The target is the AP2-like integrase N-terminal domain-containing protein from Phytohabitans.

Target sequence: MARLAKLVEQANLISHEPIPGTPGVLVQVQLHHDRDRGWWEVTARETRGDRRKTQQRYQSEQEAQEVLGRVYALYEGQGRWEVQNYRER

Starting nanobody sequence: DVQLVESGGGLVQPGGSLRLSCAYSGSLSGFPDVDWYRQAPGKERELVAGIRPGLAGYADSTNYADSVKGRFTISRDSAKNTVYLQMNSLKPEDTAVYYCNAKDLFAVGDAGYWGQGTQVTVSS

This is the structural model for those sequences.
Amino acid sequence: MARLAKLVEQANLISHEPIPGTPGVLVQVQLHHDRDRGWWEVTARETRGDRRKTQQRYQSEQEAQEVLGRVYALYEGQGRWEVQNYRER
Amino acid sequence: DVQLVESGGGLVQPGGSLRLSCAYSGSLSGFPDVDWYRQAPGKERELVAGIRPGLAGYADSTNYADSVKGRFTISRDSAKNTVYLQMNSLKPEDTAVYYCNAKDLFAVGDAGYWGQGTQVTVSS
């Protein structure tokens, strides 16, 4: 039976200037942890435009968090990040 | 591997125009941040122009060094994985080797990649 990696963190980039009739979330970013295999996975997906999805795995949480920090910093000028942390539950 | 190839350099008279290309391929995600730099002999490398592709259909964000603003235009063609630098009203002071730099957002560490450069010479 396939086991899904645990969602650890999710971040939504919320547009500073919403466009009526379009989603207010520009990008959703997720961090998953697969405890059985030991990898950490960052998934980023656009809600409009080309609707690109990028997915990458890392050997440690530290590497994944470094990537998340870079993603958050690069795009904060286009919106405001709303971050939910699931590891506290 | 990420591969960057600059092209379009050459010899041109003052007031002339050139268009540089930066073509990228390999494991770089399809949406890199790309900067053009230049380095003249005996000088430090300087940023010329940059492009940050807009997310979710938003317009691209561009920036320019003061010395080239109004004369140079950076643009992209994502279907061709190429970033262009249109250089108009060229001056002898623009003579340099031009390099592109692309960053893979999802690579571990500081993942800037550089091309080998293309020579631009502005002379009578």

All structures here, and all judgments of stronger, weaker or unchanged binding, are computed rather than measured.

Step 1. Does combining F31T, Y58P, F106V and V108N in the nanobody improve binding, or is it a liability?

Prediction: It's a liability, and the starting design remains the current lead. Before the change, binder F31 in CDR1 rests against target R52, and binder Y58 in CDR2 hydrogen-bonds to target S15, R48 and the E17 backbone. In CDR3, F106 nestles among target V42, A44, T54, Q56, V67 and V71, while V108 meets target Y58 and E63. The variant cannot be placed reliably on the target. Shrinking three aromatic side chains plausibly costs packing, but no single substitution can be blamed.

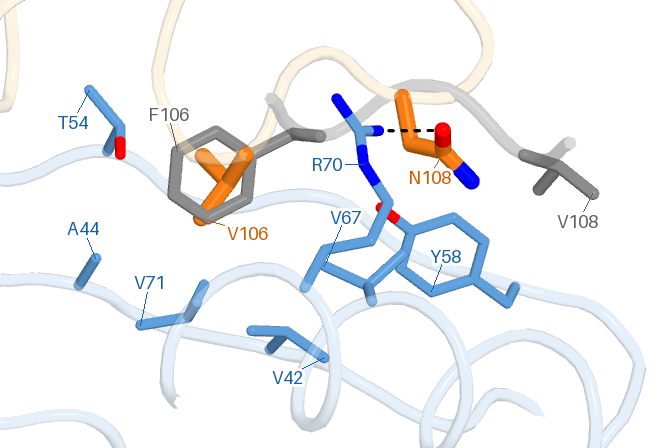
F106V and V108N near target V42, Y58 and V67, with old side chains in gray, new ones in orange and target residues in blue. Only one of the repeated predictions is pictured each time, with dashes for its possible hydrogen bonds; a bond that most other predictions lack is treated as absent in the text.

Step 2. What is the expected binding outcome of Y58V?

Prediction: Probably unchanged binding, so the current lead keeps its tyrosine. Valine gives up the hydrogen bonds to target S15, E17 and R48 and the packing against L26, and lies against target Q78 instead. Elsewhere, binder S78 gains a hydrogen bond to target D50, and binder L55 loses contact with target E46. The tyrosine's polar contacts appear to be replaceable.

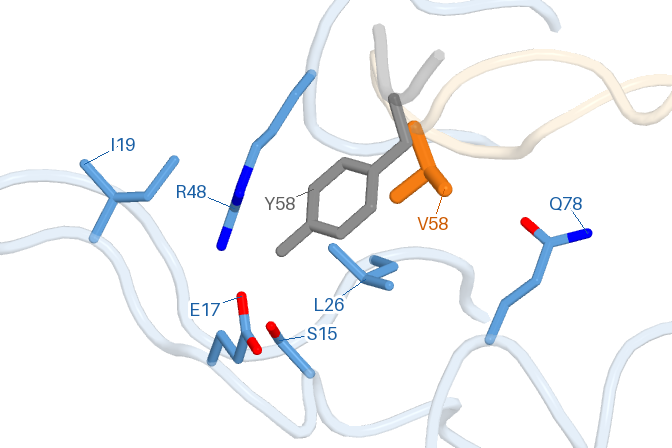
Y58V with target S15, E17, L26, R48 and Q78.

Step 3. Do P32Q and R52P make the binder–target association less stable?

Prediction: No, the modelled association becomes more stable, and this variant becomes the current lead. Position 32 in CDR1 has no lasting target contact before or after. In CDR2, binder R52 lies against target L74, which proline only grazes.

The gains are at neighboring positions: binder S29 now meets target T54, P53 meets target L74, and L55 takes over from A56 against target L26, though it loses its backbone hydrogen bond to target Q78. Removing one proline and adding another may reshape the loops favorably, but their effects cannot be separated.

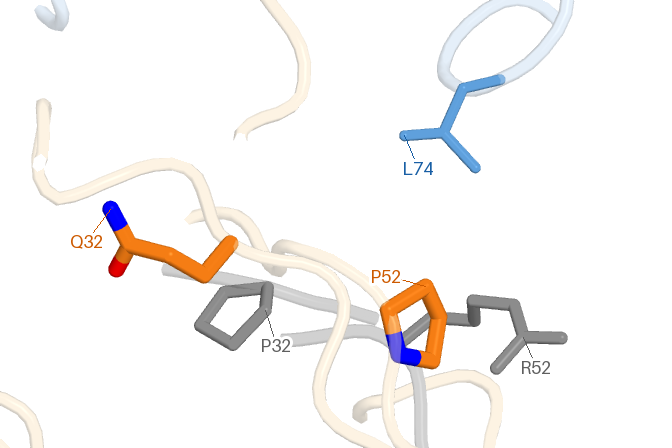
R52P and P32Q with target L74.

Step 4. Would F31V, L55F, Y58P and F106Y together tighten or loosen the grip on the target?

Prediction: Loosen it greatly, so they are dropped. In the current lead, binder F31 contacts target R52 and T54, L55 fits among target L26, V27, Y75 and Q78, and binder Y58 reaches target L26 and Q78. No dependable binding geometry emerges for the variant. Extra bulk at 55 or a hydroxyl in the largely nonpolar site around 106 could be responsible, as could the rings lost at 31 and 58.

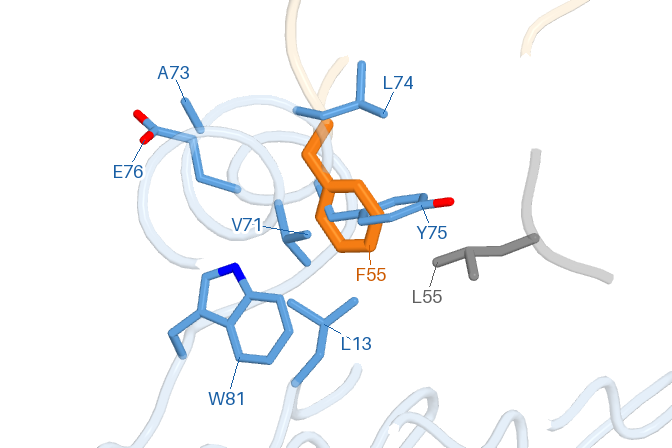
L55F, overlaid on the earlier design's pose, near target L13, V71, L74 and Y75.

Step 5. Does the A107Y variant retain, exceed or fall short of the binding of the current lead?

Prediction: It falls short, and alanine stays. This CDR3 position hydrogen-bonds to target R70 through its backbone with either residue, and the large ring adds no new contact. The contacts do not explain the decline.

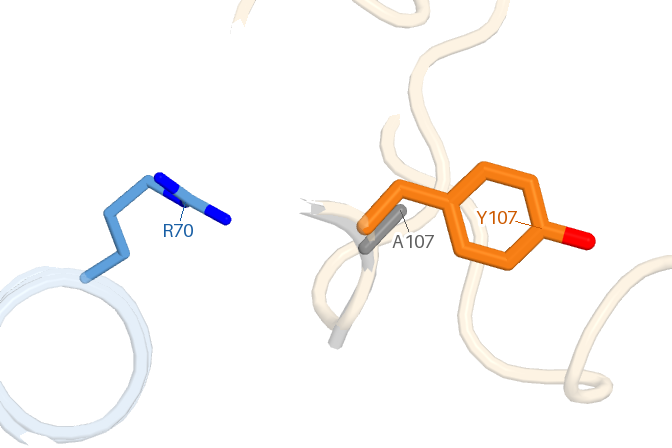
A107Y beside target R70.

Step 6. What do F31A, L55D, D104Y and F106D do to affinity for the target?

Prediction: They lower it sharply, and none is kept. Binder D104 only brushes target Q56, but F31, L55 and F106 supply hydrophobic packing from all three loops. The variant has no convincing placement. Burying aspartate's charge is costly, so putting it near target L26 and V27, or V42 and V67, is a likely part of the problem.

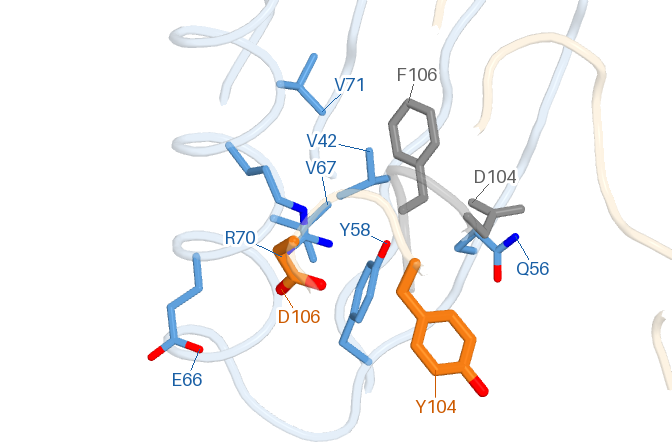
F106D and D104Y, overlaid on the earlier design's pose, near target V42, Q56, V67 and R70.

Step 7. Does the set Y58V, L105V, V108P and D110N improve binding, or is it a liability?

Prediction: It improves binding, and all four substitutions enter the current lead. In CDR3, D110 has no stable contact, whereas N110 hydrogen-bonds to target R70 and packs against it. Binder V105 keeps leucine's backbone hydrogen bond to target R70 and its contacts with V71 and L74, and adds packing against R70. Binder P108 only skims target E63, giving up valine's packing there and on target Y58. Binder V58 still meets target L26 and Q78, without tyrosine's hydrogen bond to the Q78 backbone.

The nanobody also shifts. Its F31 leaves target R52 and gains A44 and Y75, its S29 gains a backbone hydrogen bond to target T54, and its G30 loses one to target R52. Closer engagement of R70 and the reseated F31 ring may both help, though no substitution can take the credit alone.

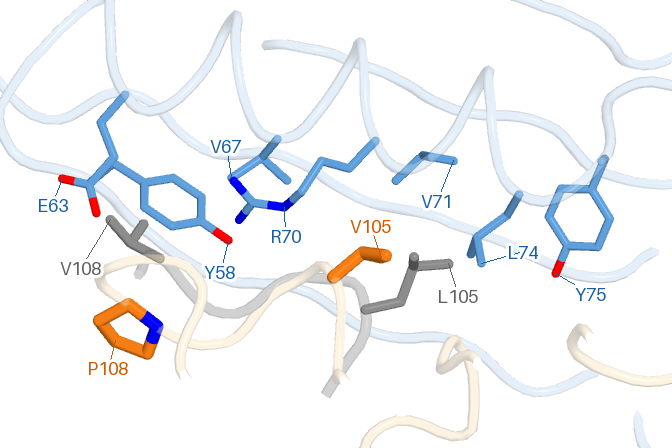
L105V and V108P with target Y58, E63, R70, V71 and L74.

Step 8. What binding outcome is expected from V105I with F106S?

Prediction: Probably much diminished binding, so the pair is discarded. Isoleucine modestly enlarges the side chain facing target R70, V71 and L74, while serine removes the entire ring lying against target V42, A44 and V67. Where the variant would sit is uncertain. The lost ring is the likelier cause, although isoleucine may contribute.

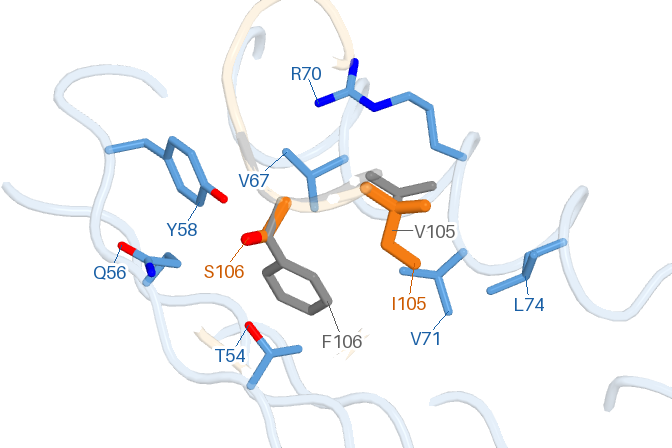
F106S and V105I among target T54, Q56, V67, V71 and L74.

Step 9. Do V58N, V105T, F106Y and P108G make the association less stable?

Prediction: Yes, far less stable, and the current lead stands. Binder V58, V105 and F106 all touch nonpolar target residues, including L26, L74 and V42 respectively, and each replacement brings a polar group. Glycine at 108, where proline hardly touches the target, may make CDR3 more flexible. With no reliable model of the new contacts, these reasons remain inferences.

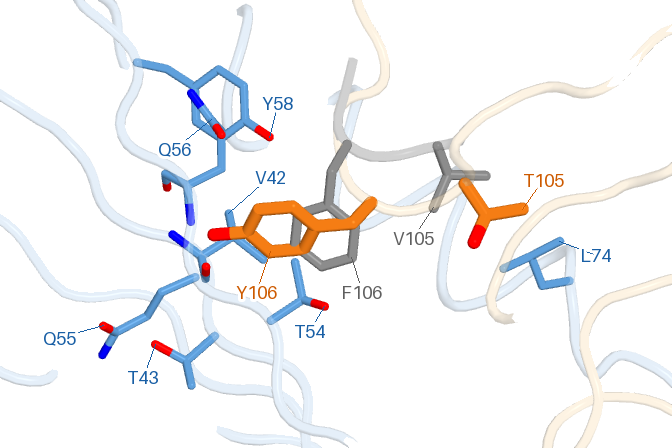
F106Y and V105T, overlaid on the earlier design's pose, near target V42, T54, Q56 and L74.

Step 10. Would V105Q alone tighten or loosen the grip on the target?

Prediction: Loosen it severely, so valine stays. Binder V105 sits against the target helix at R70, V71 and L74, and with glutamine the nanobody finds no well-defined position. Here the loss belongs to a single substitution. Since leucine and valine are both accommodated, the likely trouble is a polar amide against a surface that prefers hydrocarbon.

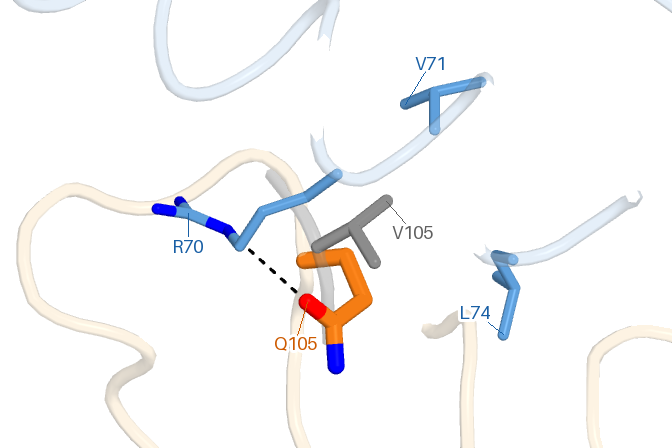
V105Q with target R70, V71 and L74.

Step 11. Does a variant with P53Y, A56L, A107S and G109H retain, exceed or fall short of the current lead's binding?

Prediction: It falls far short and is set aside. Binder P53 lies against target L74 and Y75, and A56 contacts target R48, partly through a backbone hydrogen bond. Binder A107 and G109 lightly touch target R70 and E63, respectively. Every replacement is larger, so crowding or altered loop shape is plausible, but the variant's contacts cannot be modelled with confidence.

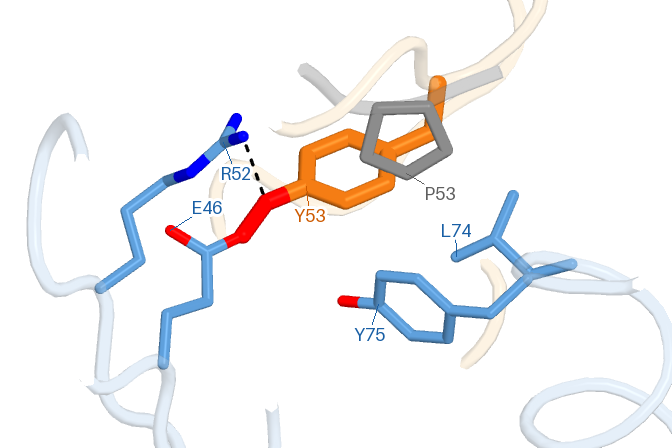
P53Y with target E46, R52, L74 and Y75.

Step 12. What happens to affinity with F31L, G57N, F106H and A107T?

Prediction: It drops steeply, and the current lead is unchanged. Binder G57 and A107 make only glancing contacts, whereas F31 lies against target A44, T54 and Y75, and F106 occupies the adjoining nonpolar site. No trustworthy complex emerges. Histidine keeps a ring at 106, but a smaller, more polar one that may suit the target's valines poorly. The other substitutions could also matter.

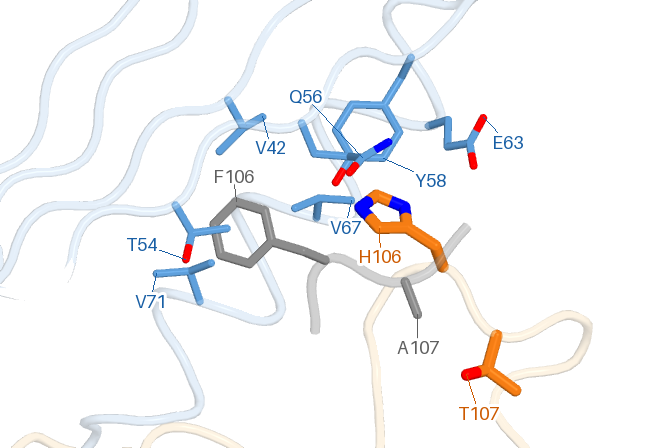
F106H and A107T, overlaid on the earlier design's pose, near target V42, E63, V67 and V71.

Step 13. Do F31L, G54L, A59V and F106L improve binding, or are they a liability?

Prediction: They are a major liability and are not carried forward. In CDR2, G54 just reaches target E46 and R52, and A59 just reaches target Q78. Both become bulkier while the two phenylalanines flanking target A44 and T54 become leucines, and the variant's placement is unresolved. Hydrophobicity alone may not replace a broad, flat ring, or CDR2 may need its small residues.

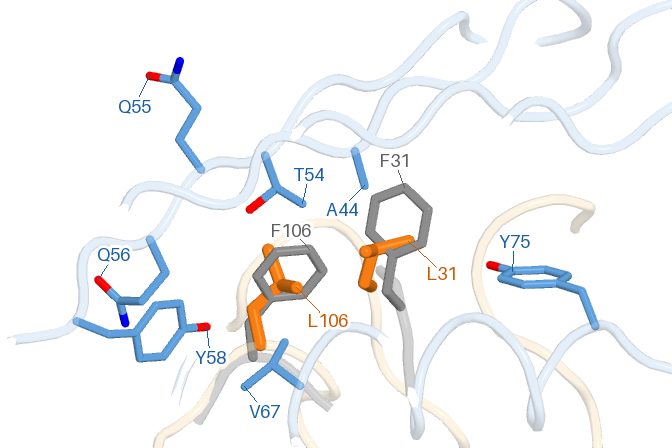
F106L and F31L with target A44, T54, V67 and Y75.

Step 14. What is the expected outcome of S29G, F31W, P53K and F106Y?

Prediction: Probably greatly diminished binding, so the current lead stays. Glycine removes the serine side chain next to target T54, and lysine puts a charge where binder P53 meets target L74 and Y75. Positions 31 and 106 remain aromatic but grow. The variant lacks a credible binding position, so keeping rings at both sites is not enough in this combination.

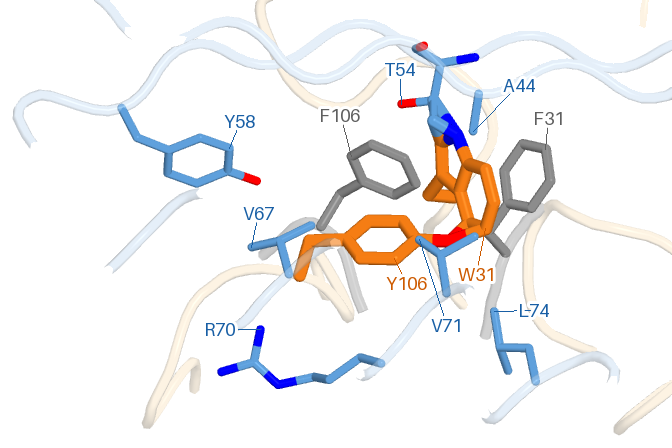
F106Y and F31W with target A44, T54, V67 and V71.

Step 15. Do F31L, D33G, L55F and F106L destabilize the association?

Prediction: Yes, it becomes much less stable, and the set is rejected. Glycine removes the binder D33 side chain beside target L74, and phenylalanine enlarges position 55 next to target L26, V27, Y75 and Q78. The new contacts are too uncertain to read. This variant shares F31L and F106L with step 13, which casts suspicion on that pair without isolating either member.

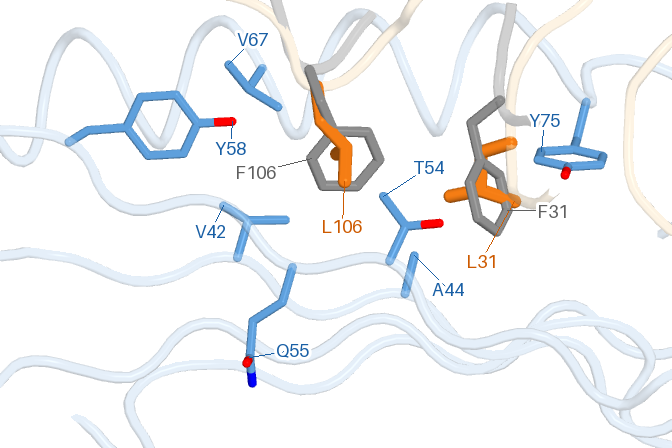
F106L and F31L with target V42, A44, T54 and Y75.

Step 16. Would G30R, F31M, A59L and G109S tighten or loosen the nanobody's hold?

Prediction: Loosen it substantially, so none is adopted. Binder G30 scarcely touches target R52, but arginine presses against it, bringing two positive charges close. Binder M31 keeps phenylalanine's contacts with target A44 and Y75 but loses T54. Binder L59 gains packing against target Q78, while S109 loses glycine's faint contact with target E63. Charge repulsion and reduced packing at 31 plausibly outweigh the added contact at 59.

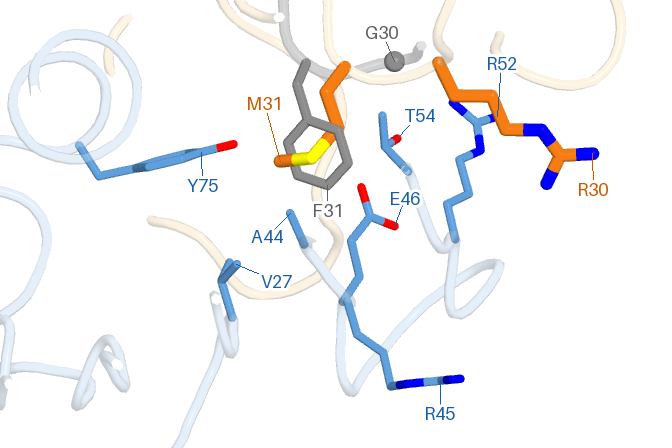
F31M and G30R with target A44, R52, T54 and Y75.

Step 17. Does the V34M variant retain, exceed or fall short of the binding of the current lead?

Prediction: It exceeds it and becomes the current lead. Neither valine nor methionine at this CDR1 position makes a persistent target contact. Nearby, binder F31 regains contact with target R52, while binder F106 loses contact with target V71. Methionine may adjust the loops through packing within the nanobody, but the contacts alone do not explain the gain.

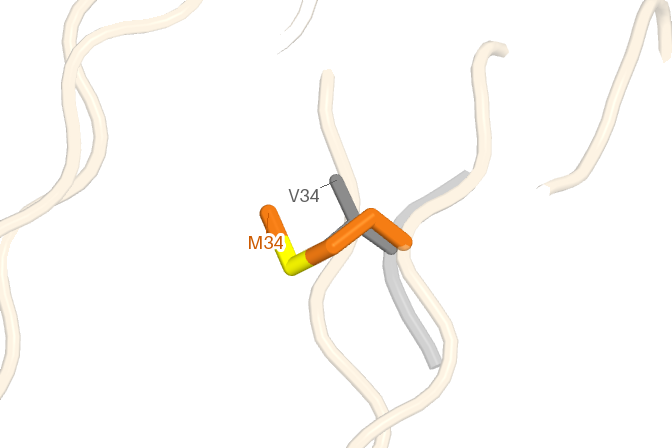
V34M in the nanobody, with no target residue close enough to be drawn.

The best design overall carries P32Q, V34M, R52P, Y58V, L105V, V108P and D110N. It is predicted to bind far better than the starting nanobody, with moderate confidence in its modelled interface.

Final sequence: DVQLVESGGGLVQPGGSLRLSCAYSGSLSGFQDMDWYRQAPGKERELVAGIPPGLAGVADSTNYADSVKGRFTISRDSAKNTVYLQMNSLKPEDTAVYYCNAKDVFAPGNAGYWGQGTQVTVSS

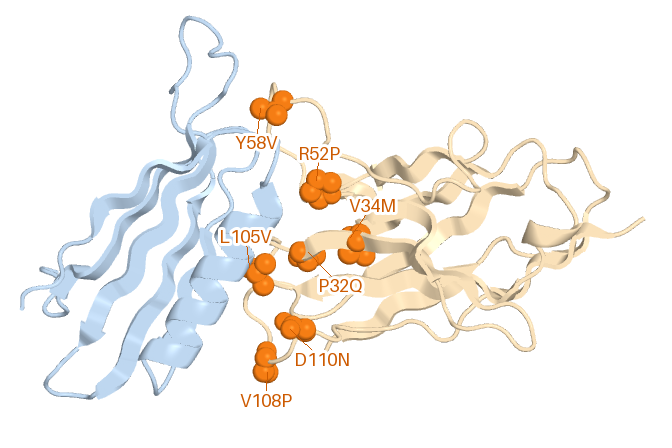
The whole final complex, with the target in pale blue, the binder in pale orange and side chains that differ from the start as orange spheres.

Against this target, the predictions favor a largely hydrophobic interface built from all three loops. Binder F106 sits among target V42, A44, T54, Q56 and V67, and binder F31 spans target A44, R45, E46, R52, T54 and Y75. Phenylalanine is the best-supported choice at both positions, since every variant replacing either fares worse, though always with other substitutions present.

Along the target helix, position 105 favors an aliphatic side chain such as valine against R70, V71 and L74, with its backbone hydrogen-bonded to R70. Binder D33 and P53 also cover target L74, while binder L55 and V58 supply nonpolar packing at target L26 and Q78. Position 58 accepts tyrosine or valine. Small residues complete the interface, with binder S29 against target T54 and binder A56 against target R48. Positions with little or no direct contact can help too, as with M34 and the Q32 and P52 pair.

The clearest things to avoid are glutamine at 105 and tyrosine at 107, each unfavorable on its own. With less certainty, the predictions also argue against polar or charged replacements at 55 and 106, a positive charge at 30 beside target R52, and bulky replacements for the small residues of CDR2.